# Reading a nanobody interface with a bacterial HNH nuclease domain protein

Target, a bacterial HNH nuclease domain-containing protein: MKLIGKPRIKLEDILKKDNYFQSFKLKKRLFAANLKPRHCEECGWKKVSEDGRTPLELDHINGDSADNRLENLRVLCPNCHSLKPTHRGRNIKKKK

Starting nanobody (VHH): QVQLVESGGGLVQAGDSLRLSCAASGRTFSTSTMGWFRQALGKEREFVAVISGSDGSTYYTDSVKGRFTISRDNAKNTVYLQMNSLKPEDTAVYYCARNDPSKGGSAYREDFYTYWGQGTQVTVSS

This is the structural model for those sequences.
């Protein structure tokens, strides 16, 4: 039987251009695989909540959430992430 | 304390296979993320492949995908790079690299890795 291990998509199959994957889940996979640091890559913030959660967010550097190549991903704290011009669709034309 | 020694390089013909080995010393090898990088003459060192220490996940640069396989043998403290269907463009010094807990950057970047080997030359003639 080949179902053991089958439900998990291999991380290398997720880490591709033109491949949507939920960023929260991808972040967890990257941390579990030790392929991204558990701190903000811009400011070094690494606080952990009292229940052990790491409230860091996965950012797509070029703003394209379907571009999940490892080189297009960075880990940011909520503060640094919210300031990016591409945060949550802010890469479309914006009013000030 | 931590030392990485690459071996298995050499001169081969296009289309040949070659397996590189990287013998690691020091504790915590089995949990360390290990990578291979290469540097061709006159170029910057570039990412080739990485294998996670925690779950064995792998990632490859596009130019080697399907031809190269990274693997590890924790009993021997060794990481391997199996290189099939070699091309002249694969000619480079190949470096083994090891991350010790979280540094900046991602596993495809040099600044993720704390320890580096001295490199082994791979030359692929046409």
């Amino acid at each position: 039987m080949k179902l053991i291990g089958k439900p998990r998509i291999k991380l290398e199959d997720i880490l591709k251009k033109d491949n949507y994957f939920q960023s929260f889940k991808l972040k967890k996979r990257l941390f579990a695989a030790n392929l991204k640091p558990r701190h903000c890559e811009e400011c070094g913030w690494k606080k952990v909540s009292e229940d052990g959660r790491t409230p860091l967010e996965l950012d797509h550097i070029n703003g394209d959430s379907a571009d999940n190549r490892l080189e297009n991903l960075r880990v940011l704290c909520p503060n640094c992430h919210s300031l990016k011009p591409t945060h949550r669709g802010r890469n479309i034309k914006k009013k000030k | 304390q931590v030392q990485l020694v690459e071996s298995g390089g050499g001169l081969v013909q296009a289309g040949d296979s070659l397996r590189l080995s990287c013998a690691a010393s020091g504790r915590t090898f089995s949990t360390s993320t290990m990578g291979w990088f290469r540097q061709a003459l006159g170029k910057e060192r570039e990412f080739v492949a990485v294998i996670s220490g925690s779950d064995g996940s792998t990632y490859y640069t596009d130019s080697v995908k399907g031809r190269f396989t990274i693997s590890r043998d924790n009993a021997k403290n060794t990481v391997y790079l199996q290189m099939n269907s070699l091309k002249p463009e694969d000619t480079a010094v190949y470096y083994c690299a090891r991350n010790d807990p979280s540094k900046g950057g991602s596993a495809y970047r040099e600044d993720f890795y704390t320890y580096w080997g001295q490199g082994t030359q791979v030359t692929v003639s046409s």

The site centered on a target loop running from Asn34 to His39, with Ala33 and Glu41 on either side. Beside it lay a largely helical patch combining hydrophobic Leu11, Leu15 and Leu70 with acidic Glu12 and Glu71. The nanobody approached mainly through its CDR2 and CDR3 loops. Residues are numbered sequentially along each chain, not by an antibody scheme.

All structures and binding effects here were computed, and none has been checked by experiment. Each variant was built on the running best and compared with it.

## CDR2 and CDR3 around the central loop

Ser52→Thr/Ser57→Tyr, in CDR2, was expected to hurt badly. Ser52 had hydrogen-bonded to the backbone of target Ala33, and Ser57 had rested against target Leu11. The variant could not be placed reliably on the target. Both side chains grew, so crowding was a possible cause.

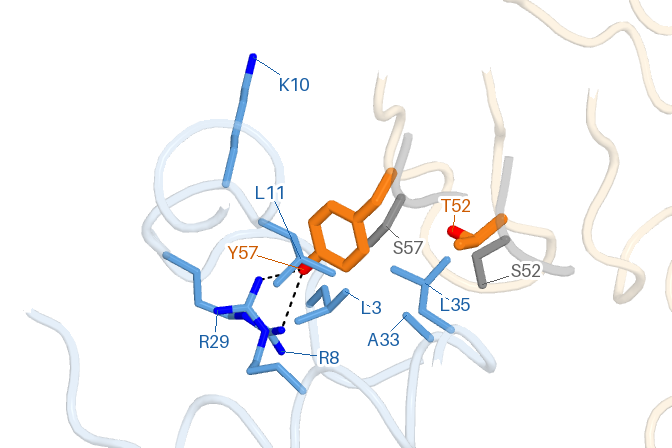
Ser52→Thr and Ser57→Tyr near target Leu11, Ala33 and Leu35, with old side chains gray, new ones orange and target residues blue. In every panel, a dashed line is a polar contact in that particular model; only those that persist from model to model count as bonds in the text.

Gly105→Ser, in CDR3, was expected to help. Glycine had only grazed target Pro37, whereas serine lay against target Glu41, and the backbone of neighboring Gly104 gained a hydrogen bond to target His39. Replacing a flexible glycine may have steadied this turn. The variant became the running best.

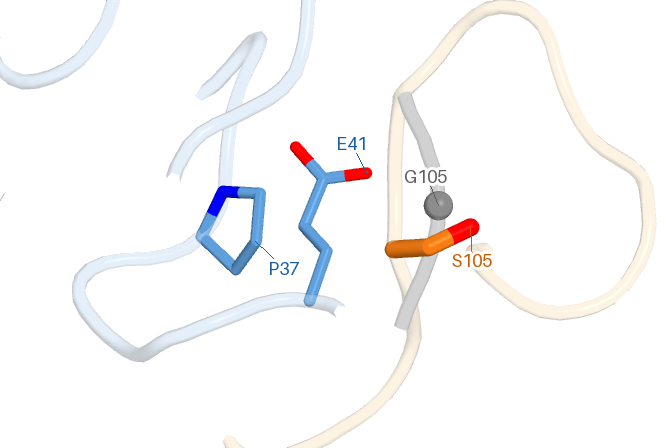
Gly105→Ser with target Pro37 and Glu41.

Gly53→Thr was expected to make little difference. Neither residue at this CDR2 position kept steady contact with the target, and glycine stayed.

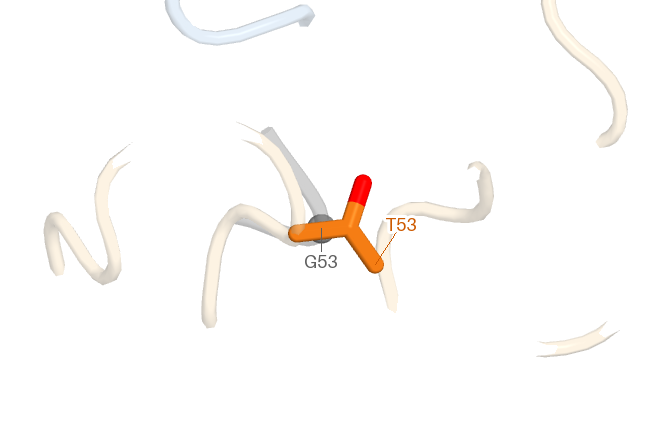
Gly53→Thr, with no target residue near enough to be drawn.

Thr58→Arg, also in CDR2, left predicted binding about the same. Threonine had hydrogen-bonded to target Glu12, and arginine did so through its backbone. The opposite charges produced no salt bridge, and the substitution was not kept.

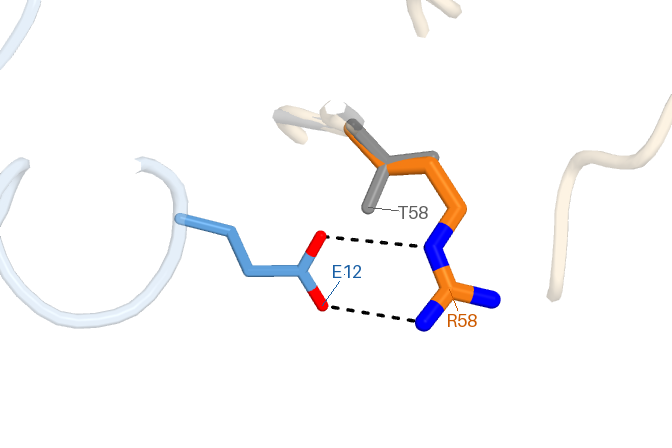
Thr58→Arg beside target Glu12.

For Ser106→Ala/Phe112→Tyr, the expected harm was large. In CDR3, Ser106 had hydrogen-bonded to target Lys36, while Phe112 lay against target Asn34 and Leu35. No dependable binding arrangement emerged. Removing one hydroxyl could have cost a bond, and adding another could have disturbed the ring's fit.

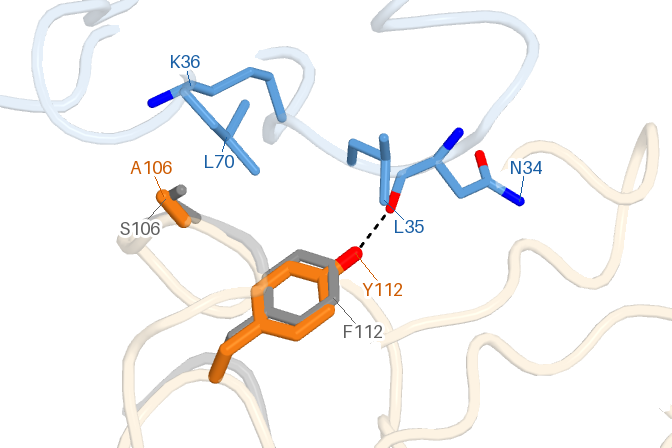
Ser106→Ala and Phe112→Tyr with target Asn34, Leu35, Lys36 and Leu70.

## The Leu70 patch and the edges of the loop

Ser52→Gly/Tyr108→Ile was expected to help and became the running best. Glycine gave up serine's hydrogen bond to target Ala33, while isoleucine in CDR3 covered target Leu70 and Glu71 as tyrosine had. Binder Tyr59 gained packing against Glu71, and binder Asp62 no longer sat close to that like charge. Smaller side chains may have let the surfaces settle together, though neither substitution could be credited alone.

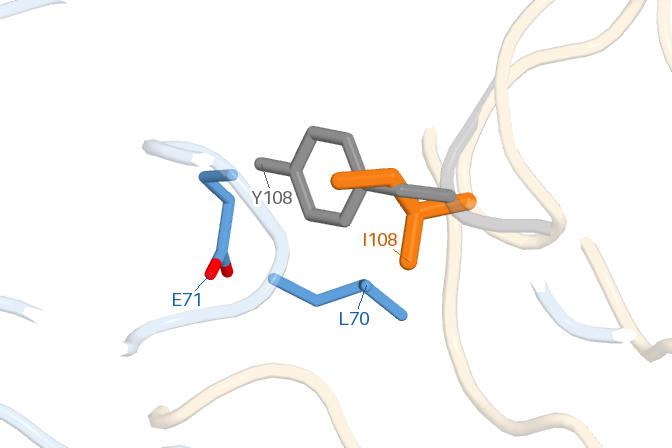
Tyr108→Ile against target Leu70 and Glu71.

Ser57→Ala/Pro101→Lys/Ser102→Asn/Ser105→Lys was also expected to help. Ala57 kept the contact with target Leu11, and position 101 still had no steady partner. Asn102 traded serine's bond to target Asn34 for packing on Arg38 and a hydrogen bond to its backbone. Lys105 lay against target Glu41, a suitable charge pairing, and bonded to Lys36 through its own backbone. CDR3's wider hold on the loop may explain the gain, and all four substitutions entered the running best.

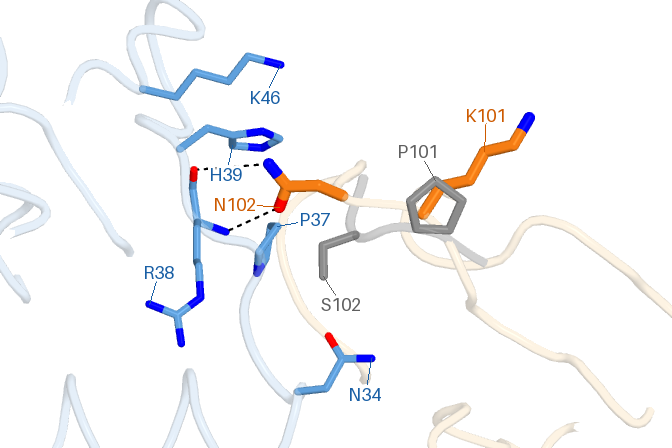
Ser102→Asn and Pro101→Lys near target Asn34, Pro37, Arg38 and His39.

Gly52→Thr/Tyr59→Glu/Asn99→Arg/Asn102→Ala was expected to hurt severely, leaving no credible model of the complex. In CDR2, Tyr59 had packed against target Leu15, Leu70 and Glu71, hydrogen-bonding to Glu71 and the Leu70 backbone. Glutamate would put a negative charge beside that acidic residue. The variant also enlarged position 52 and removed the asparagines that bonded to target Asn34 and Arg38, so the blame could not be assigned.

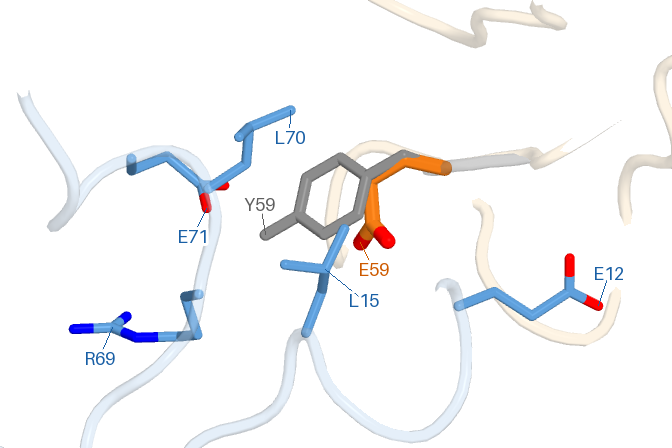
Tyr59→Glu near target Leu15, Leu70 and Glu71, with the variant laid onto the earlier design's pose.

## Contacts from Ala33 to His39

With Thr33→Asn/Gly52→Tyr/Gly53→Ala/Asp55→Asn, predicted binding fell sharply and the nanobody's placement became uncertain. In the running best, CDR1's Thr33 hydrogen-bonded to both the side chain and backbone of target Asn34. Gly53 now made a backbone-to-backbone bond with target Ala33, on which Asp55 rested. A tyrosine at 52 may have pushed these close-lying chains apart.

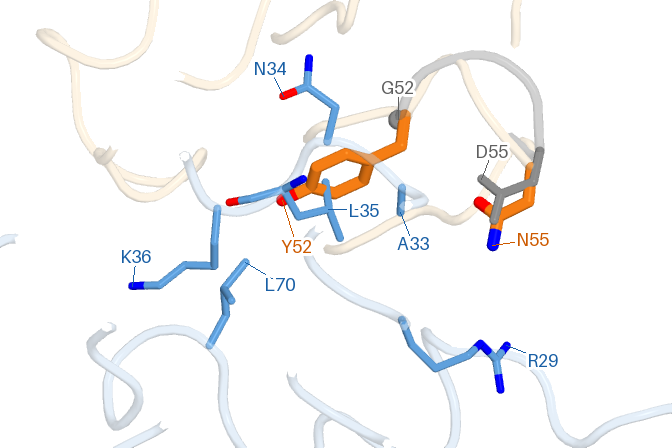
Gly52→Tyr and Asp55→Asn near target Ala33, Asn34 and Leu35, with the variant overlaid on the earlier design's pose.

Thr33→Gln/Phe112→Leu was expected to do great harm, and it gave no trustworthy pose. Glutamine's longer reach may have spoiled the bonds to target Asn34. Leucine, in turn, lacked the broad ring with which Phe112 had spanned target Asn34 through Pro37.

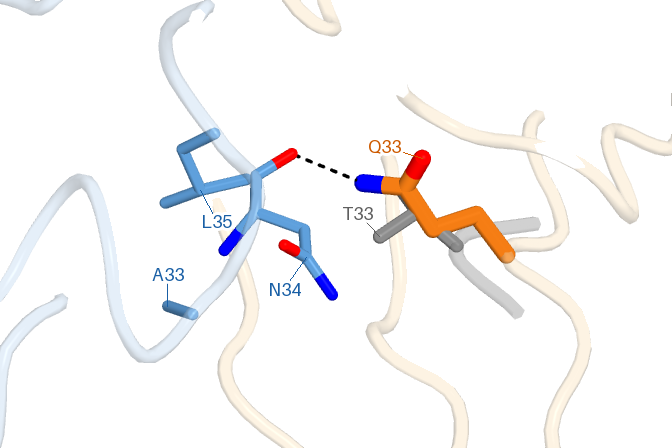
Thr33→Gln beside target Ala33, Asn34 and Leu35.

Thr33→Ser/Gly104→Ile was likewise expected to hurt badly, with no settled position on the target. Serine retained a hydroxyl like the one bonding to target Asn34. Isoleucine, however, was bulky and branched, and may have distorted the turn where the Gly104 backbone met target His39.

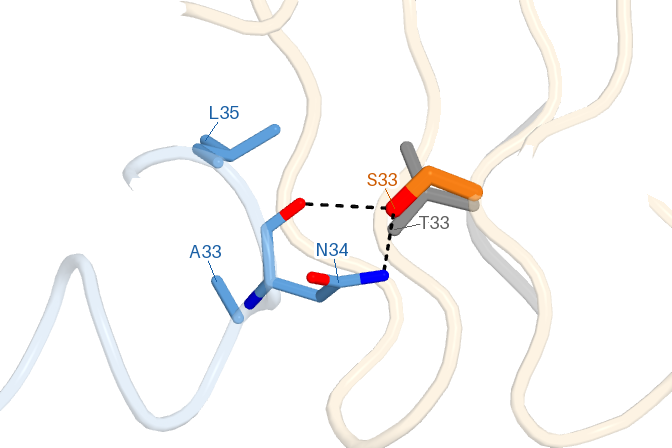
Thr33→Ser with target Ala33, Asn34 and Leu35.

Tyr59→Leu/Ala107→Leu brought a large expected loss, and the modeled arrangement was unreliable. Leucine at 59 could not supply tyrosine's hydrogen bonds. Ala107, in CDR3, had packed against target Leu35 and bonded to it backbone to backbone, an approach that probably left little room for a larger side chain.

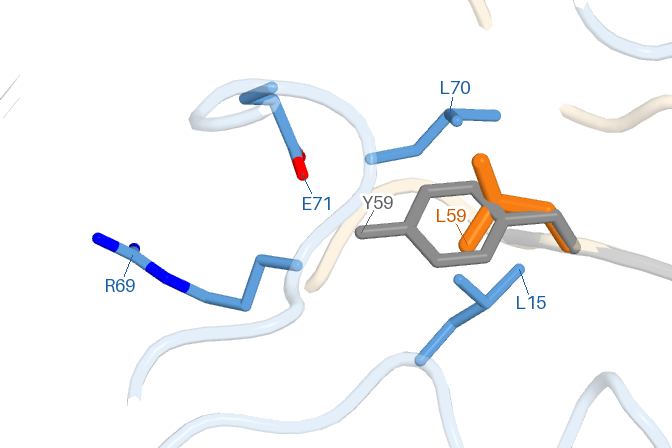
Tyr59→Leu near target Leu15, Leu70 and Glu71, with the variant superimposed on the earlier design's pose.

Gly53→Tyr/Thr58→Glu/Tyr59→His/Ala107→Arg was expected to hurt greatly, again without a convincing complex. It added bulk at the backbone contacts with target Ala33 and Leu35, and shortened the side chain reaching Leu70 and Glu71. It also placed an acid at 58, where threonine had by then only brushed target Glu12. Any of these could have contributed.

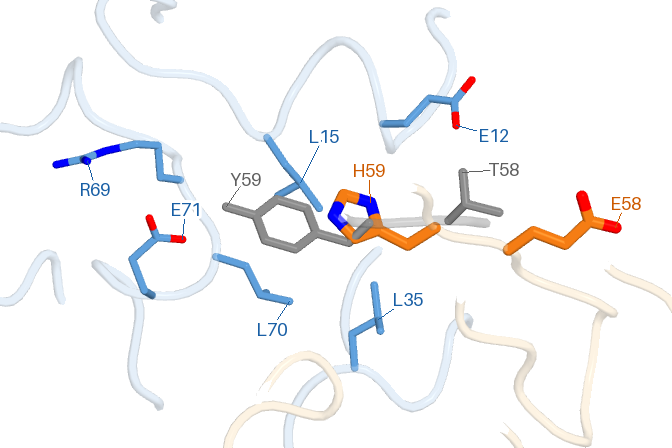
Tyr59→His and Thr58→Glu near target Glu12, Leu15, Leu70 and Glu71.

Thr33→Ser alone was expected to be neutral and was not kept. Serine reproduced the hydrogen bonds to target Asn34, suggesting that threonine's methyl group was dispensable. This pointed to Gly104→Ile as the likely source of harm in the earlier pair.

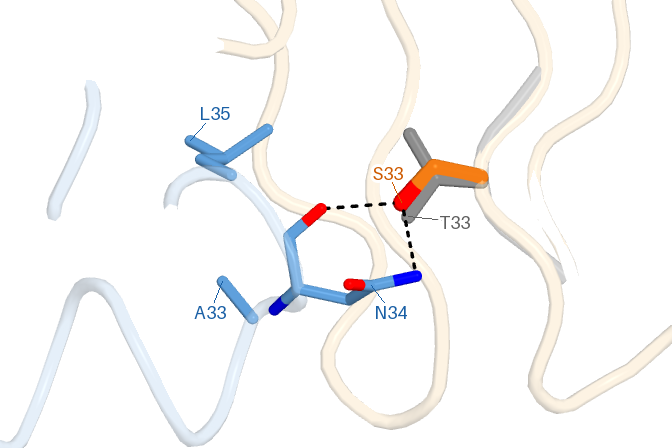
Thr33→Ser on its own, next to target Ala33, Asn34 and Leu35.

## The acidic flanks and hydrophobic contacts

Tyr59→Leu/Lys105→Asp was expected to hurt considerably. Leu59 touched target Glu12, Leu15 and Leu70 but lost the hydrogen bonds to Leu70 and Glu71. Asp105 kept the backbone bond to target Lys36 while bringing a negative charge up against Glu41. Lost polar contacts and charge repulsion were both plausible causes.

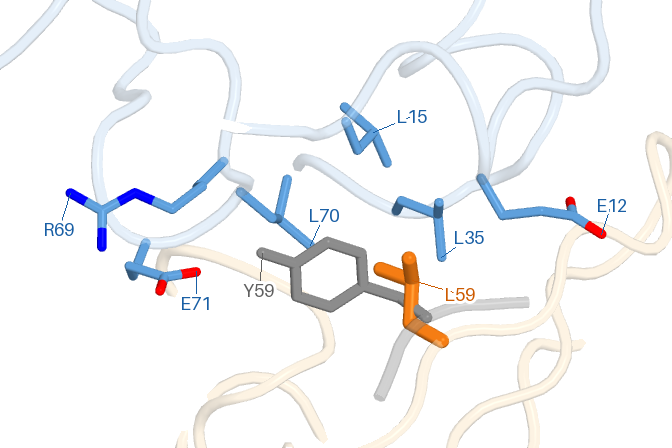
Tyr59→Leu among target Glu12, Leu15, Leu70 and Glu71.

Ala57→Gly/Asn99→Arg/Lys103→Asp/Ile108→Phe carried a heavy predicted penalty and yielded no reliable pose. It removed the methyl against target Leu11 and the amide bonded to Asn34. It also reversed a charge lying lightly against Pro37 and His39, and put a ring back beside Leu70. These effects could not be separated.

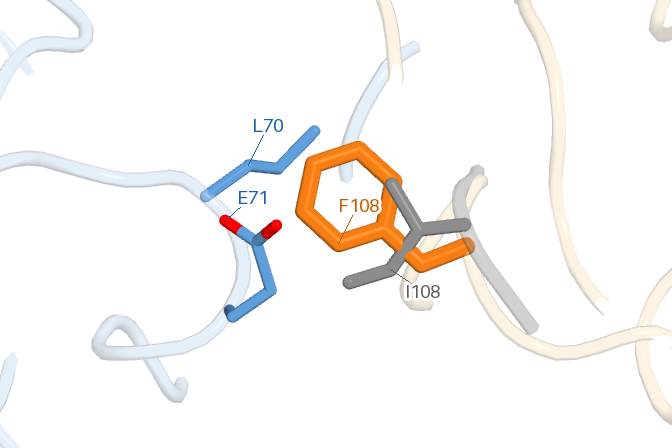
Ile108→Phe beside target Leu70 and Glu71, with the variant placed on the earlier design's pose.

Val50→Met/Ala57→Tyr/Asn102→Tyr/Lys105→Ile was expected to hurt badly, leaving the binding geometry unresolved. Larger side chains replaced CDR2's Val50 against target Leu35 and Ala57 against Leu11, possibly crowding both. The amide at target Arg38 and the positive charge near Glu41 were also removed.

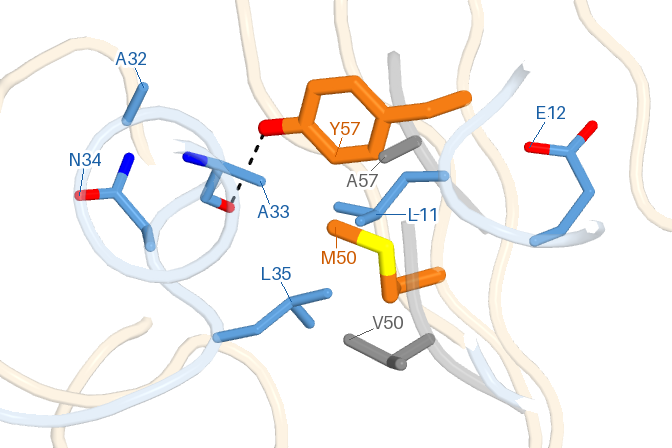
Ala57→Tyr and Val50→Met near target Leu11, Ala33 and Leu35.

Asp55→Glu/Ala57→Val/Ser106→Gly/Phe112→Arg was expected to hurt, though less drastically. Val57 extended its contacts from target Leu11 to Glu12 and Ala33, but Glu55 lost hold of Ala33 and Gly106 only skimmed the loop. Arg112 exchanged broad packing for hydrogen bonds to target Asn34. Elsewhere, binder Tyr59 lost its packing on Glu71, Lys105 lost its backbone bond to Lys36, and Asp62 came close to Glu71 again. The new contacts apparently did not repay those losses.

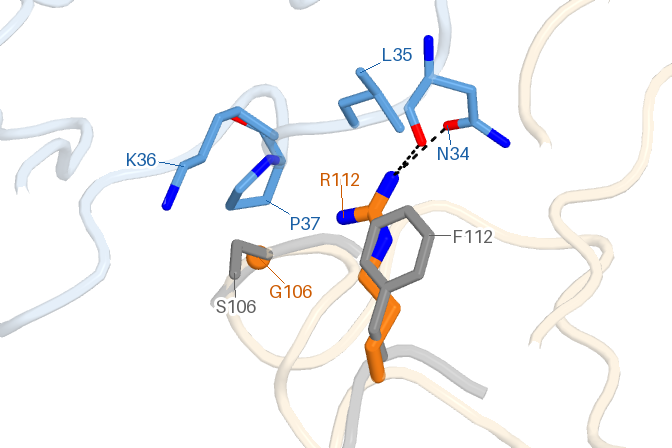
Phe112→Arg and Ser106→Gly along target Asn34, Leu35, Lys36 and Pro37.

## The whole interface

The best design overall carried Ser52→Gly/Ser57→Ala/Pro101→Lys/Ser102→Asn/Gly105→Lys/Tyr108→Ile. It was expected to bind far better than the starting nanobody, and its interface was modeled with confidence.

Final sequence: QVQLVESGGGLVQAGDSLRLSCAASGRTFSTSTMGWFRQALGKEREFVAVIGGSDGATYYTDSVKGRFTISRDNAKNTVYLQMNSLKPEDTAVYYCARNDKNKGKSAIREDFYTYWGQGTQVTVSS

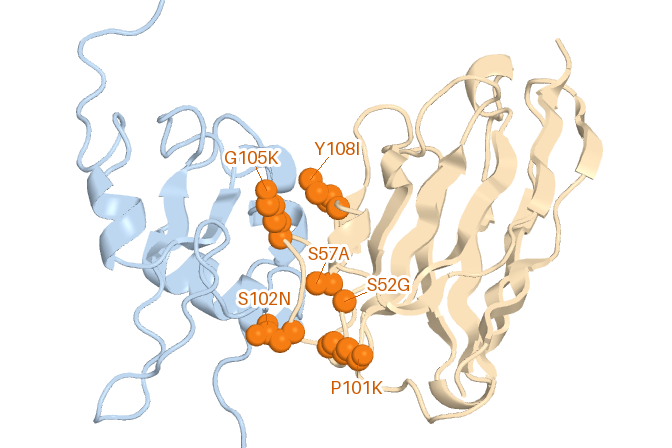
The final complex, with the target pale blue, the binder pale orange and side chains that differ from the start as orange spheres.

The predictions favored a binder that followed the target's Ala33 to His39 stretch closely. That meant small residues at binder positions 52, 53, 104 and 107, the last three making backbone hydrogen bonds. Target Asn34 was served by a short hydroxyl side chain at 33 and by Asn99, and Arg38 by Asn102. Val50, Asp55, Ser106 and the ring of Phe112 completed the packing along this stretch.

On the flanks, the models favored Tyr59, which combined packing on the target's leucines with hydrogen bonding to Leu70 and Glu71. They also favored compact hydrophobic residues at 57 and 108, and lysine at 105 beside target Glu41. They argued against added bulk where the backbones met, acids facing Glu41 or Glu71, and replacement of Tyr59 or Phe112. Most of these preferences came from combined substitutions, so they are firmer as a pattern than at any single position.